Interviewer: The target is gamma-glutamylcyclotransferase from Clostridiaceae: MSSARYYIAYGSNLNLEQMKMRCSTAEVVGASEFKGYRLVFKGALTNAYATIEECTDGAVPVLIWSLKPQDEKALDRYEGYPRFYFKEMHTVVVNNEPVEAMVYIMNKECKEGIPSGNYYNTIMKGYKDNGLSTEYLEQALKECVKNVNGK

The binder is a nanobody with this starting sequence: EVQLVESGGGLVQAGGSLRLFCAASGFTVSDYIVSWLRQAPGKRREWVALIDTEGSPHYADSVKDRFTISRDNAKNTVSLQMNSLKPEDTAIYFCARAKKRTGKIRKLQYDYWGQGTQVTVSS

Computed backbone of the complex, before any changes:
């Protein structure tokens, strides 16, 4: 049945209702933590999108999805792959098992910005629905506001 | 010929420490994910820890903060420092090499295994 691929979500694809619309055959595998990275908002000054960047001692709460090939094709369109986001392969632990999973990371040329209220709230609902610590998301917003205003 | 040989097991009292070693030959340890797994009597083999090709360690919840995996590239070995041992840690411990992927991402599969080393933690 399954040539399914594991996918690491840290942004709006944490939102189960939204993901159901984007990728009807995707299934949640479980929550995890993506160590060595921090959550940031980049890509537009006032409508920034979530990405991650390397950060020693950092962590990002994530959800692991099982994607069928059709789901990944749909996500590639939403993410603007390969121009806006590129893909990396990483080892993560989910349900006490190590797996290899794909993650979208925004093009490193992109500059920090502030997400729209609707986009941020979509991610926040994903955090709450999956029991993820909202402190990570709140800190990411605080940092992007500080950095954009303090230029 | 690819080989993995575990050593360092033994009998230890609860709260004690042991260090396990996995000596590899026939391949370079930094080119592969190398895992420790364990099997207690009457139970399925379970994953304990791994070190990936980038040198990043990962741990099962049951051993997190008590066990430390490390790799010595010069000696071509992987080791597992086990602290604060509990009777539940009693098992045969195996070192295993993960297969390299061909483009699909799933649970790790292992192509070579050591013979195992016994760890017994007395209460």
């Amino acid at each position: 049945m399954s040539s399914a691929r594991y996918y690491i979500a840290y942004g709006s694809n944490l939102n189960l209702e939204q993901m159901k619309m984007r990728c009807s055959t995707a299934e949640v595998v479980g929550a995890s933590e993506f160590k060595g990275y921090r959550l940031v908002f980049k890509g537009a000054l006032t409508n920034a999108y979530a990405t991650i960047e390397e950060c020693t001692d950092g962590a990002v709460p994530v959800l692991i999805w099982s994607l069928k090939p059709q789901d990944e094709k749909a996500l590639d369109r939403y993410e603007g792959y390969p121009r806006f986001y590129f893909k990396e392969m990483h080892t993560v632990v989910v349900n006490n098992e190590p797996v290899e999973a794909m993650v979208y990371i925004m093009n490193k040329e992109c500059k920090e910005g502030i997400p729209s209220g609707n986009y941020y709230n979509t991610i926040m609902k994903g955090y709450k629905d999956n029991g993820l610590s909202t402190e990570y998301l709140e800190q990411a917003l605080k940092e992007c506001v500080k950095n954009v205003n303090g230029k | 010929e690819v080989q993995l040989v575990e050593s360092g097991g033994g009998l230890v009292q609860a709260g004690g420490s042991l260090r396990l070693f996995c000596a590899a030959s026939g391949f370079t340890v930094s080119d592969y994910i190398v895992s420790w797994l364990r099997q207690a009597p009457g139970k399925r083999r379970e994953w304990v820890a791994l070190i990936d090709t980038e040198g990043s360690p990962h741990y099962a919840d049951s051993v997190k903060d008590r066990f430390t995996i490390s790799r010595d590239n010069a000696k071509n070995t992987v080791s597992l420092q086990m602290n604060s041992l509990k009777p539940e840690d009693t098992a045969i411990y195996f070192c295993a090499r993960a297969k390299k992927r061909t483009g699909k991402i799933r649970k790790l599969q292992y192509d070579y295994w050591g013979q195992g080393t016994q760890v017994t933690v007395s209460s």

Where do they meet?

Designer: Mostly on the target's strands. Numbering is sequential along each chain, not by an antibody scheme. The binder's framework Trp47 and CDR2 residues Leu50 and His58 cover a patch formed by target Thr91, Val93, Asn96 and Pro98. In CDR3, Arg101 and Leu108 rest against target Glu100. The structures are modeled, so every effect on binding is a prediction, not a measurement.

Interviewer: What happens with His58Phe and Lys104His?

Designer: Predicted affinity falls. Binder His58 lies against target Thr91 and Val93, while Lys104 in CDR3 only grazes target Ser3. The variant has no reliable pose, so its contacts cannot tell us which mutation is responsible.

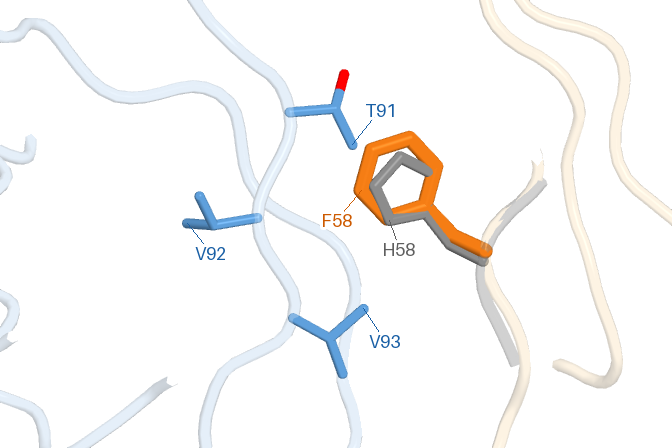
His58Phe near target Thr91, Val92 and Val93, with the old side chain gray, the new one orange and target residues blue. The close-ups each come from a single predicted structure, whose polar contacts are dashed; a bond that most other predictions lack is treated as absent in the text.

Interviewer: And Leu50Tyr with Asp52Leu, in CDR2?

Designer: That pair underperforms in silico, again without a dependable pose. Leu50 sits on target Thr91 and Pro98, whereas Asp52 hardly reaches Thr91. Tyrosine may be too large for leucine's place, but that is an inference.

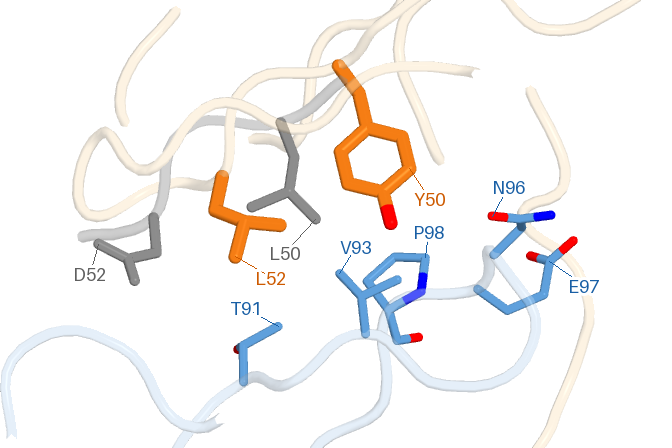
Leu50Tyr and Asp52Leu beside target Thr91, Val93 and Pro98.

Interviewer: What about Asp52Leu with Ile105Val?

Designer: Predicted affinity is about level, and the starting design remains the baseline. Leu52 and binder Ile33 settle against target Thr91 as Leu50 leaves it, and binder Pro57 and His58 pick up target Lys35. In CDR3, Val105 only brushes target Glu100, as isoleucine does. Since Leu52 is tolerated here, Leu50Tyr looks the likelier problem in the previous variant.

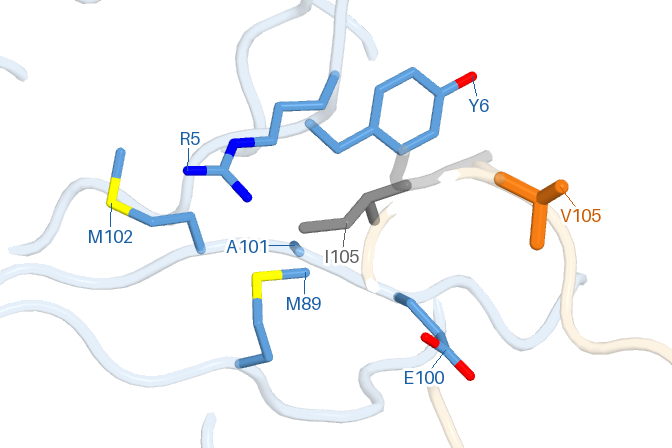
Ile105Val near target Arg5, Tyr6 and Glu100.

Interviewer: How does Ile105Gly fare?

Designer: It is predicted to strengthen binding greatly and becomes the baseline. Isoleucine's marginal contact with target Glu100 gives way to a hydrogen bond between the backbones of Gly105 and target Tyr6. Glycine has no side chain and allows unusual backbone angles, which probably lets the loop approach that strand.

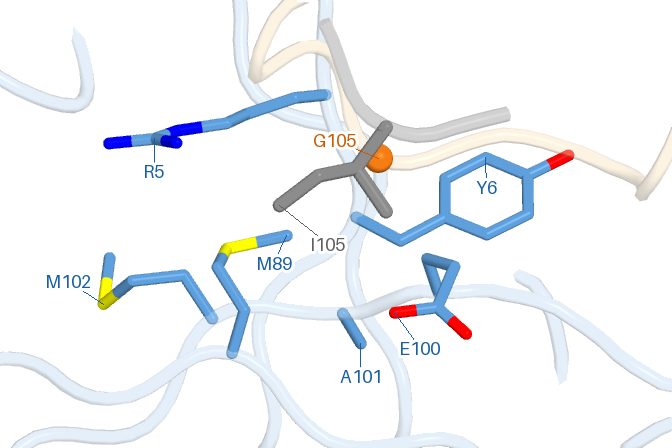
Ile105Gly with target Arg5, Tyr6, Met89 and Glu100.

Interviewer: From there, Lys104Tyr and Gly105Phe?

Designer: They are expected to reduce affinity. Tyr104 leans on target Arg5, but Phe105 loses the bond to target Tyr6. Backbone hydrogen bonds from binder Gly103 to target Arg5 and from binder Arg106 to target Glu100 also disappear. The new aromatic contact apparently cannot make up for them.

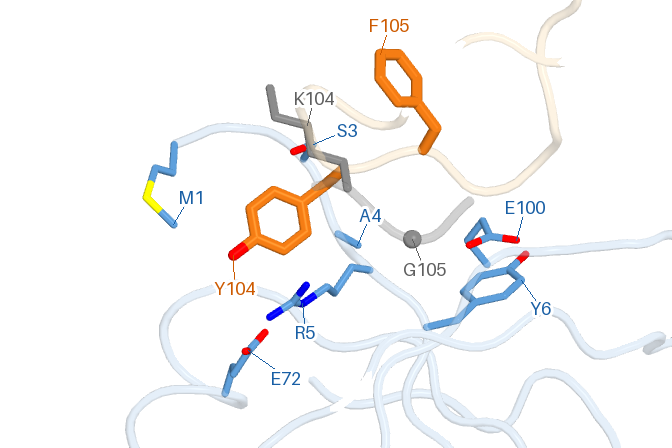
Lys104Tyr and Gly105Phe near target Ser3, Arg5, Tyr6 and Glu100.

Interviewer: And Gly105Ser on its own?

Designer: Predicted affinity falls. Ser105 lacks the bond to target Tyr6 and just skims Glu100. Elsewhere, binder His58 leaves target Thr91, while binder Asp61 gains contact with target Asn96. Even a small side chain seems to disturb the arrangement that glycine allows.

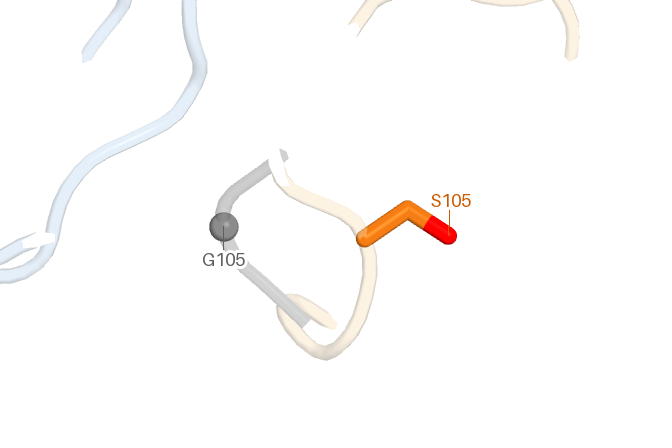
Gly105Ser, with the old binder overlaid on the new pose and no target residue near enough to draw.

Interviewer: What does Gly103Trp do, in the same loop?

Designer: It is predicted to weaken binding. The backbone of Gly103 hydrogen-bonds to target Arg5, which tryptophan scarcely touches. The salt bridge from binder Arg101 to target Glu100 goes too, suggesting that the disturbance spreads along the loop.

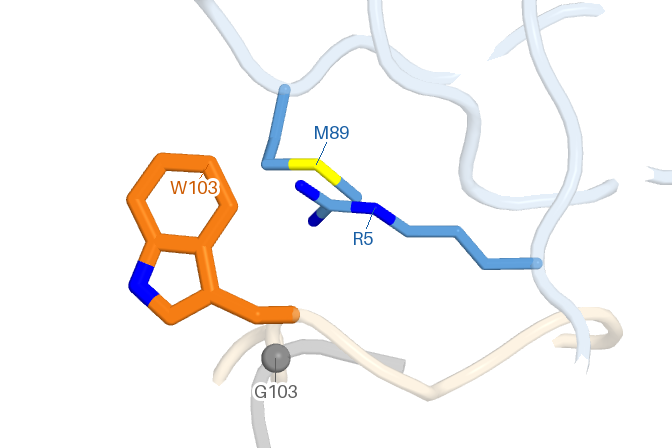
Gly103Trp beside target Arg5 and Met89.

Interviewer: How about Ile33Trp in CDR1 with Arg106Ser in CDR3?

Designer: Predicted affinity falls sharply. Trp33 makes fuller contact with target Thr91 and Glu100 than isoleucine does. However, Ser106 loses arginine's hydrogen bonds to the backbones of target Ala4 and Glu100. Binder Leu50 also comes away from target Thr91, and binder Leu108 from Glu100. Either mutation could contribute.

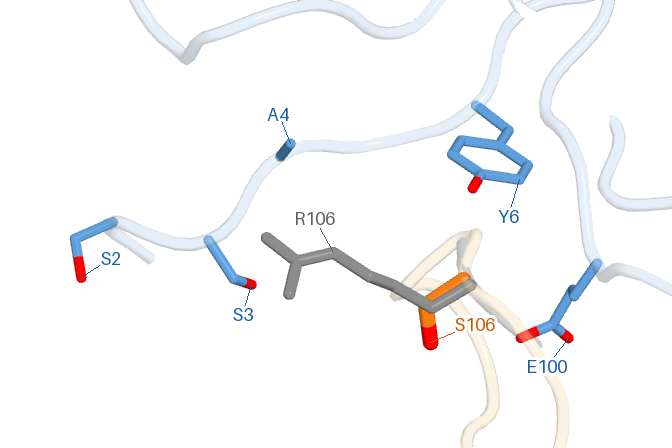
Arg106Ser near target Ala4, Tyr6 and Glu100.

Interviewer: And Ser56Ile with Ala98Gly?

Designer: This variant outperforms the baseline in silico, so both mutations carry forward. In CDR2, Ser56 has no lasting contact, but Ile56 rests on target Lys35, plausibly against lysine's hydrocarbon stem. Binder position 98, in CDR3, has no steady contact either way. Binder Trp47 gains target Asn96, and Leu108 forms a backbone hydrogen bond with target Pro98, although His58 loses target Thr91 and Leu108 loses Glu100. The glycine could act indirectly, so neither mutation gets sole credit.

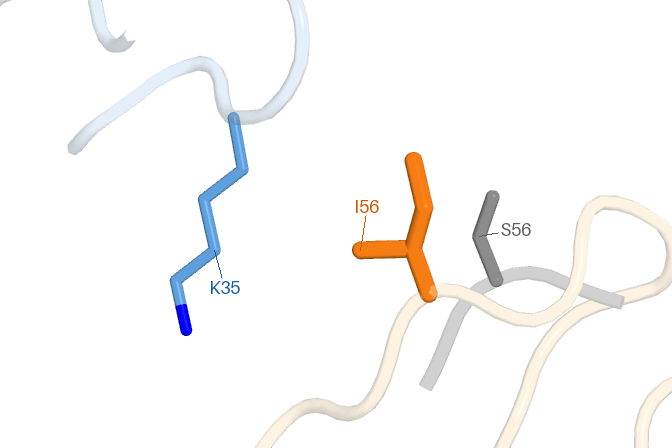
Ser56Ile beside target Lys35.

Interviewer: What about Tyr59Phe?

Designer: The prediction hardly moves, and the baseline stays. Neither ring at this CDR2 position keeps contact with the target, so the hydroxyl seems to matter little to the interface.

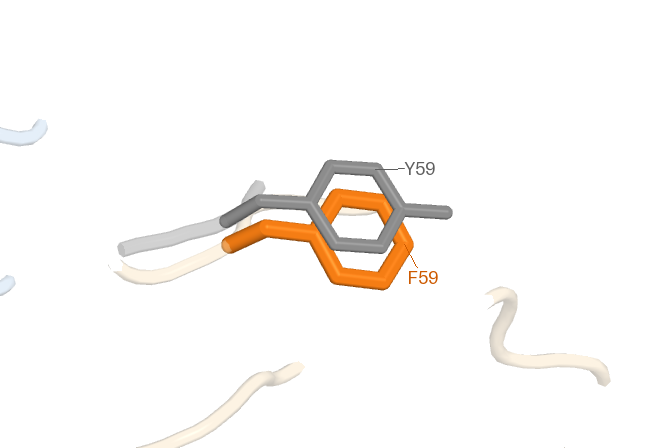
Tyr59Phe, with no target residue near enough to draw.

Interviewer: And Lys104Arg?

Designer: Expected affinity is essentially unchanged, so lysine stays. It brushes target Ala4 and Arg5, while arginine brushes Ser3. The charge is preserved and the contact remains peripheral.

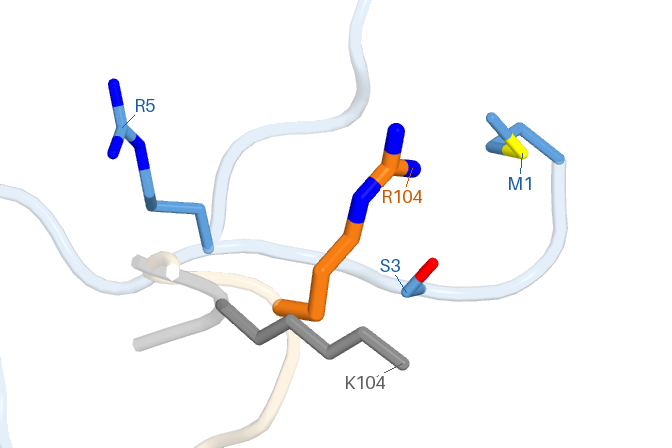
Lys104Arg near target Met1, Ser3 and Arg5.

Interviewer: What comes of Gly103Asp with Gly105Ile?

Designer: The pair is expected to reduce affinity. Both positions lose hold of the target, giving up their bonds to Arg5 and Tyr6. Binder Trp47 also loses target Asn96, and Leu108 its backbone bond to target Pro98. Aspartate might look like a partner for Arg5, but no salt bridge appears.

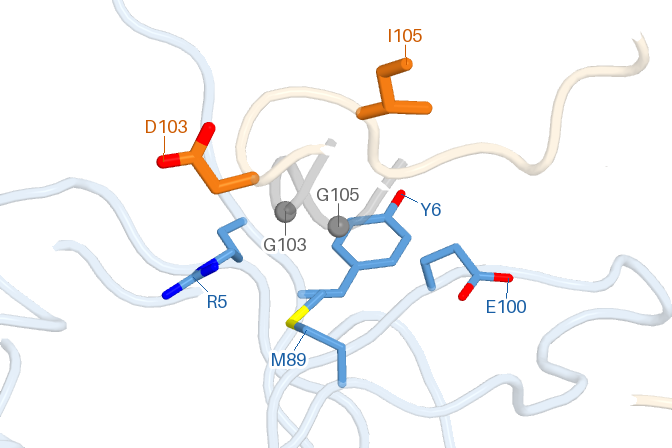
Gly103Asp and Gly105Ile with target Arg5, Tyr6, Met89 and Glu100.

Interviewer: How does Glu54Thr compare?

Designer: It performs about the same in silico and is not kept. Glu54, in CDR2, only grazes target His90, and the shorter threonine makes no consistent contact. There seems to be little to lose.

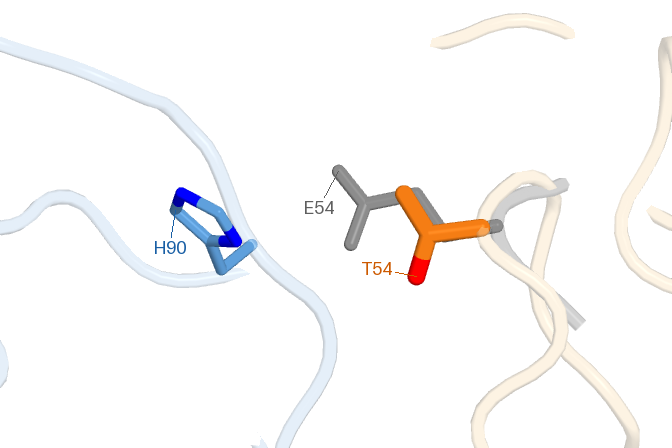
Glu54Thr beside target His90.

Interviewer: And His58Tyr with Gly103Leu?

Designer: They are predicted to weaken binding considerably. Tyr58 keeps histidine's contact with target Val93 and adds Lys35. But Leu103 loses the bond to target Arg5, and binder Arg101 loses both its contact with target His90 and its hydrogen bond to Thr91. That resembles the other replacements of Gly103, though tyrosine may share the blame.

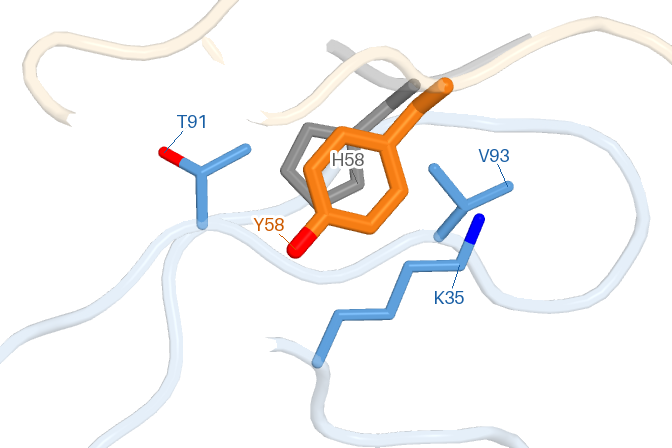
His58Tyr near target Lys35, Thr91 and Val93.

Interviewer: What does Ile56Trp do?

Designer: It underperforms in silico by a wide margin. The binder's tryptophan lies against target Gly36 and Thr56, whereas isoleucine lies against Lys35. The large ring presumably cannot fit the same spot, and its new contacts appear to be a poor substitute.

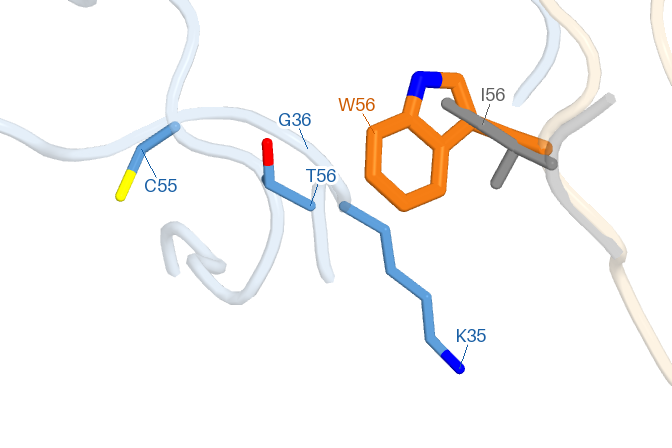
Ile56Trp with target Lys35, Gly36, Cys55 and Thr56.

Interviewer: How about Gly103Phe and Lys104Trp?

Designer: Predicted affinity falls. Phe103 gives up the backbone bond to target Arg5 and finds no steady partner. Trp104, like lysine, only skims Arg5, so the added aromatic surface goes largely unused.

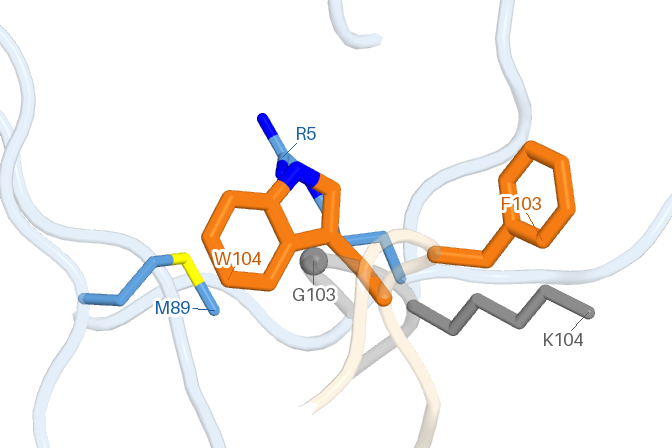
Gly103Phe and Lys104Trp near target Arg5 and Met89, with the old binder overlaid on the new pose.

Interviewer: And Lys104His alone?

Designer: Predicted binding holds steady, and the baseline is unchanged. Light contact with target Ala4 and Arg5 becomes light contact with Ser3 and Ala4. This points to His58Phe as the trouble in the first variant, although the background differs.

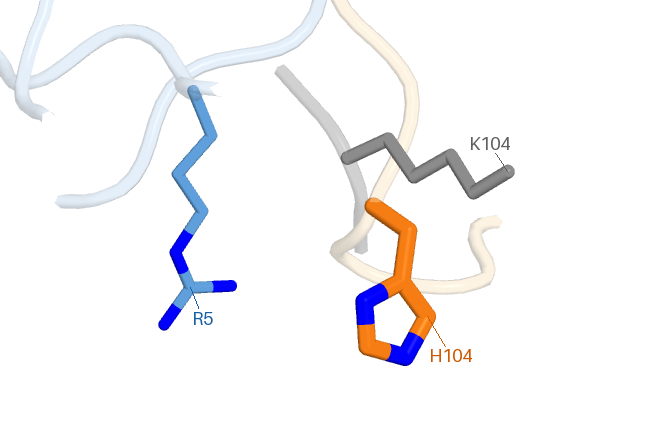
Lys104His beside target Arg5.

Interviewer: What happens with Glu54Tyr and Arg101Ser?

Designer: Predicted affinity rises, and both join the baseline. Tyr54 rests against target His90, which glutamate hardly reaches, and a broad ring is a plausible partner for histidine. Ser101 gives up arginine's contacts with target Met89, His90 and Thr91, and replaces its salt bridge to Glu100 with a hydrogen bond. Binder His58 regains target Thr91 and Leu108 regains Glu100, while Trp47 loses target Asn96. The smaller serine may let the interface resettle, but the two mutations' effects cannot be separated.

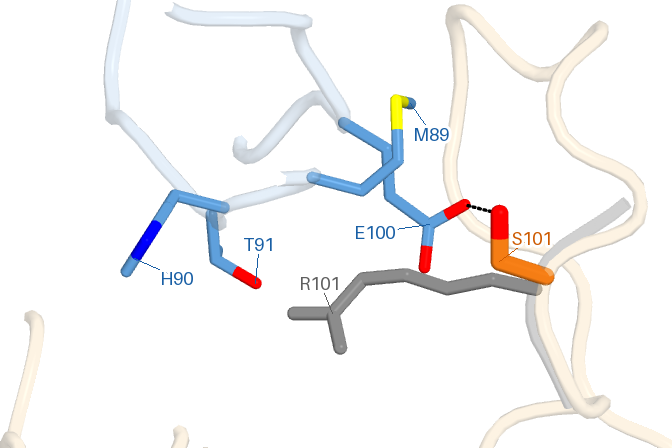
Arg101Ser near target Met89, His90, Thr91 and Glu100.

Interviewer: Which design ranks best overall?

Designer: That one, carrying Glu54Tyr, Ser56Ile, Ala98Gly, Arg101Ser and Ile105Gly. It far outperforms the start in silico, and its interface is modeled with confidence. Its sequence is: EVQLVESGGGLVQAGGSLRLFCAASGFTVSDYIVSWLRQAPGKRREWVALIDTYGIPHYADSVKDRFTISRDNAKNTVSLQMNSLKPEDTAIYFCARGKKSTGKGRKLQYDYWGQGTQVTVSS

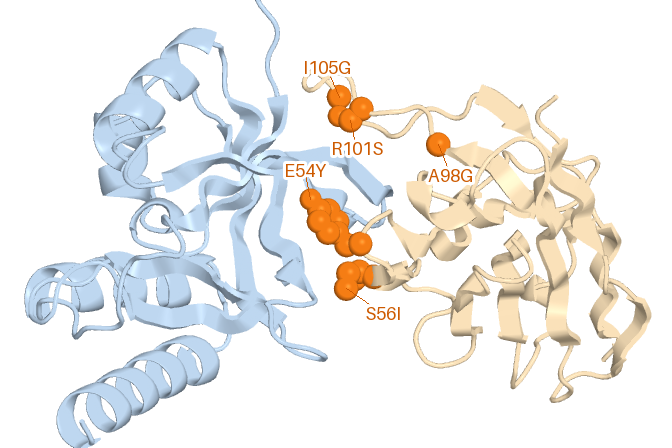
The whole final complex, with the target pale blue, the binder pale orange and side chains that differ from the start as orange spheres.

Interviewer: So what does this target want from a binder?

Designer: The predictions favor nonpolar and aromatic side chains spread over its strands. Binder Trp47, Leu50, His58 and Leu108 together cover target Thr91, Val93 and Pro98 through Glu100, while the backbone of binder Asp61 bonds to target Asn96. They also favor a medium, branched side chain at binder position 56 against target Lys35, and a ring at 54 against target His90 combined with a small polar residue at 101 for target Glu100. Each of those arrives in a paired mutation, so its individual share is uncertain.

In CDR3, they favor backbone hydrogen bonds, from Gly103 to target Arg5 and from Arg106 to target Glu100. Glycine at 105 gives the clearest single predicted gain, although its bond to target Tyr6 is not among the final model's main contacts. Binder position 59 tolerates phenylalanine, and 104 arginine or histidine, with no predicted benefit. The models argue against replacing Gly103 or Gly105 and against tryptophan at 56, and they suggest caution in changing Leu50, His58 or Arg106.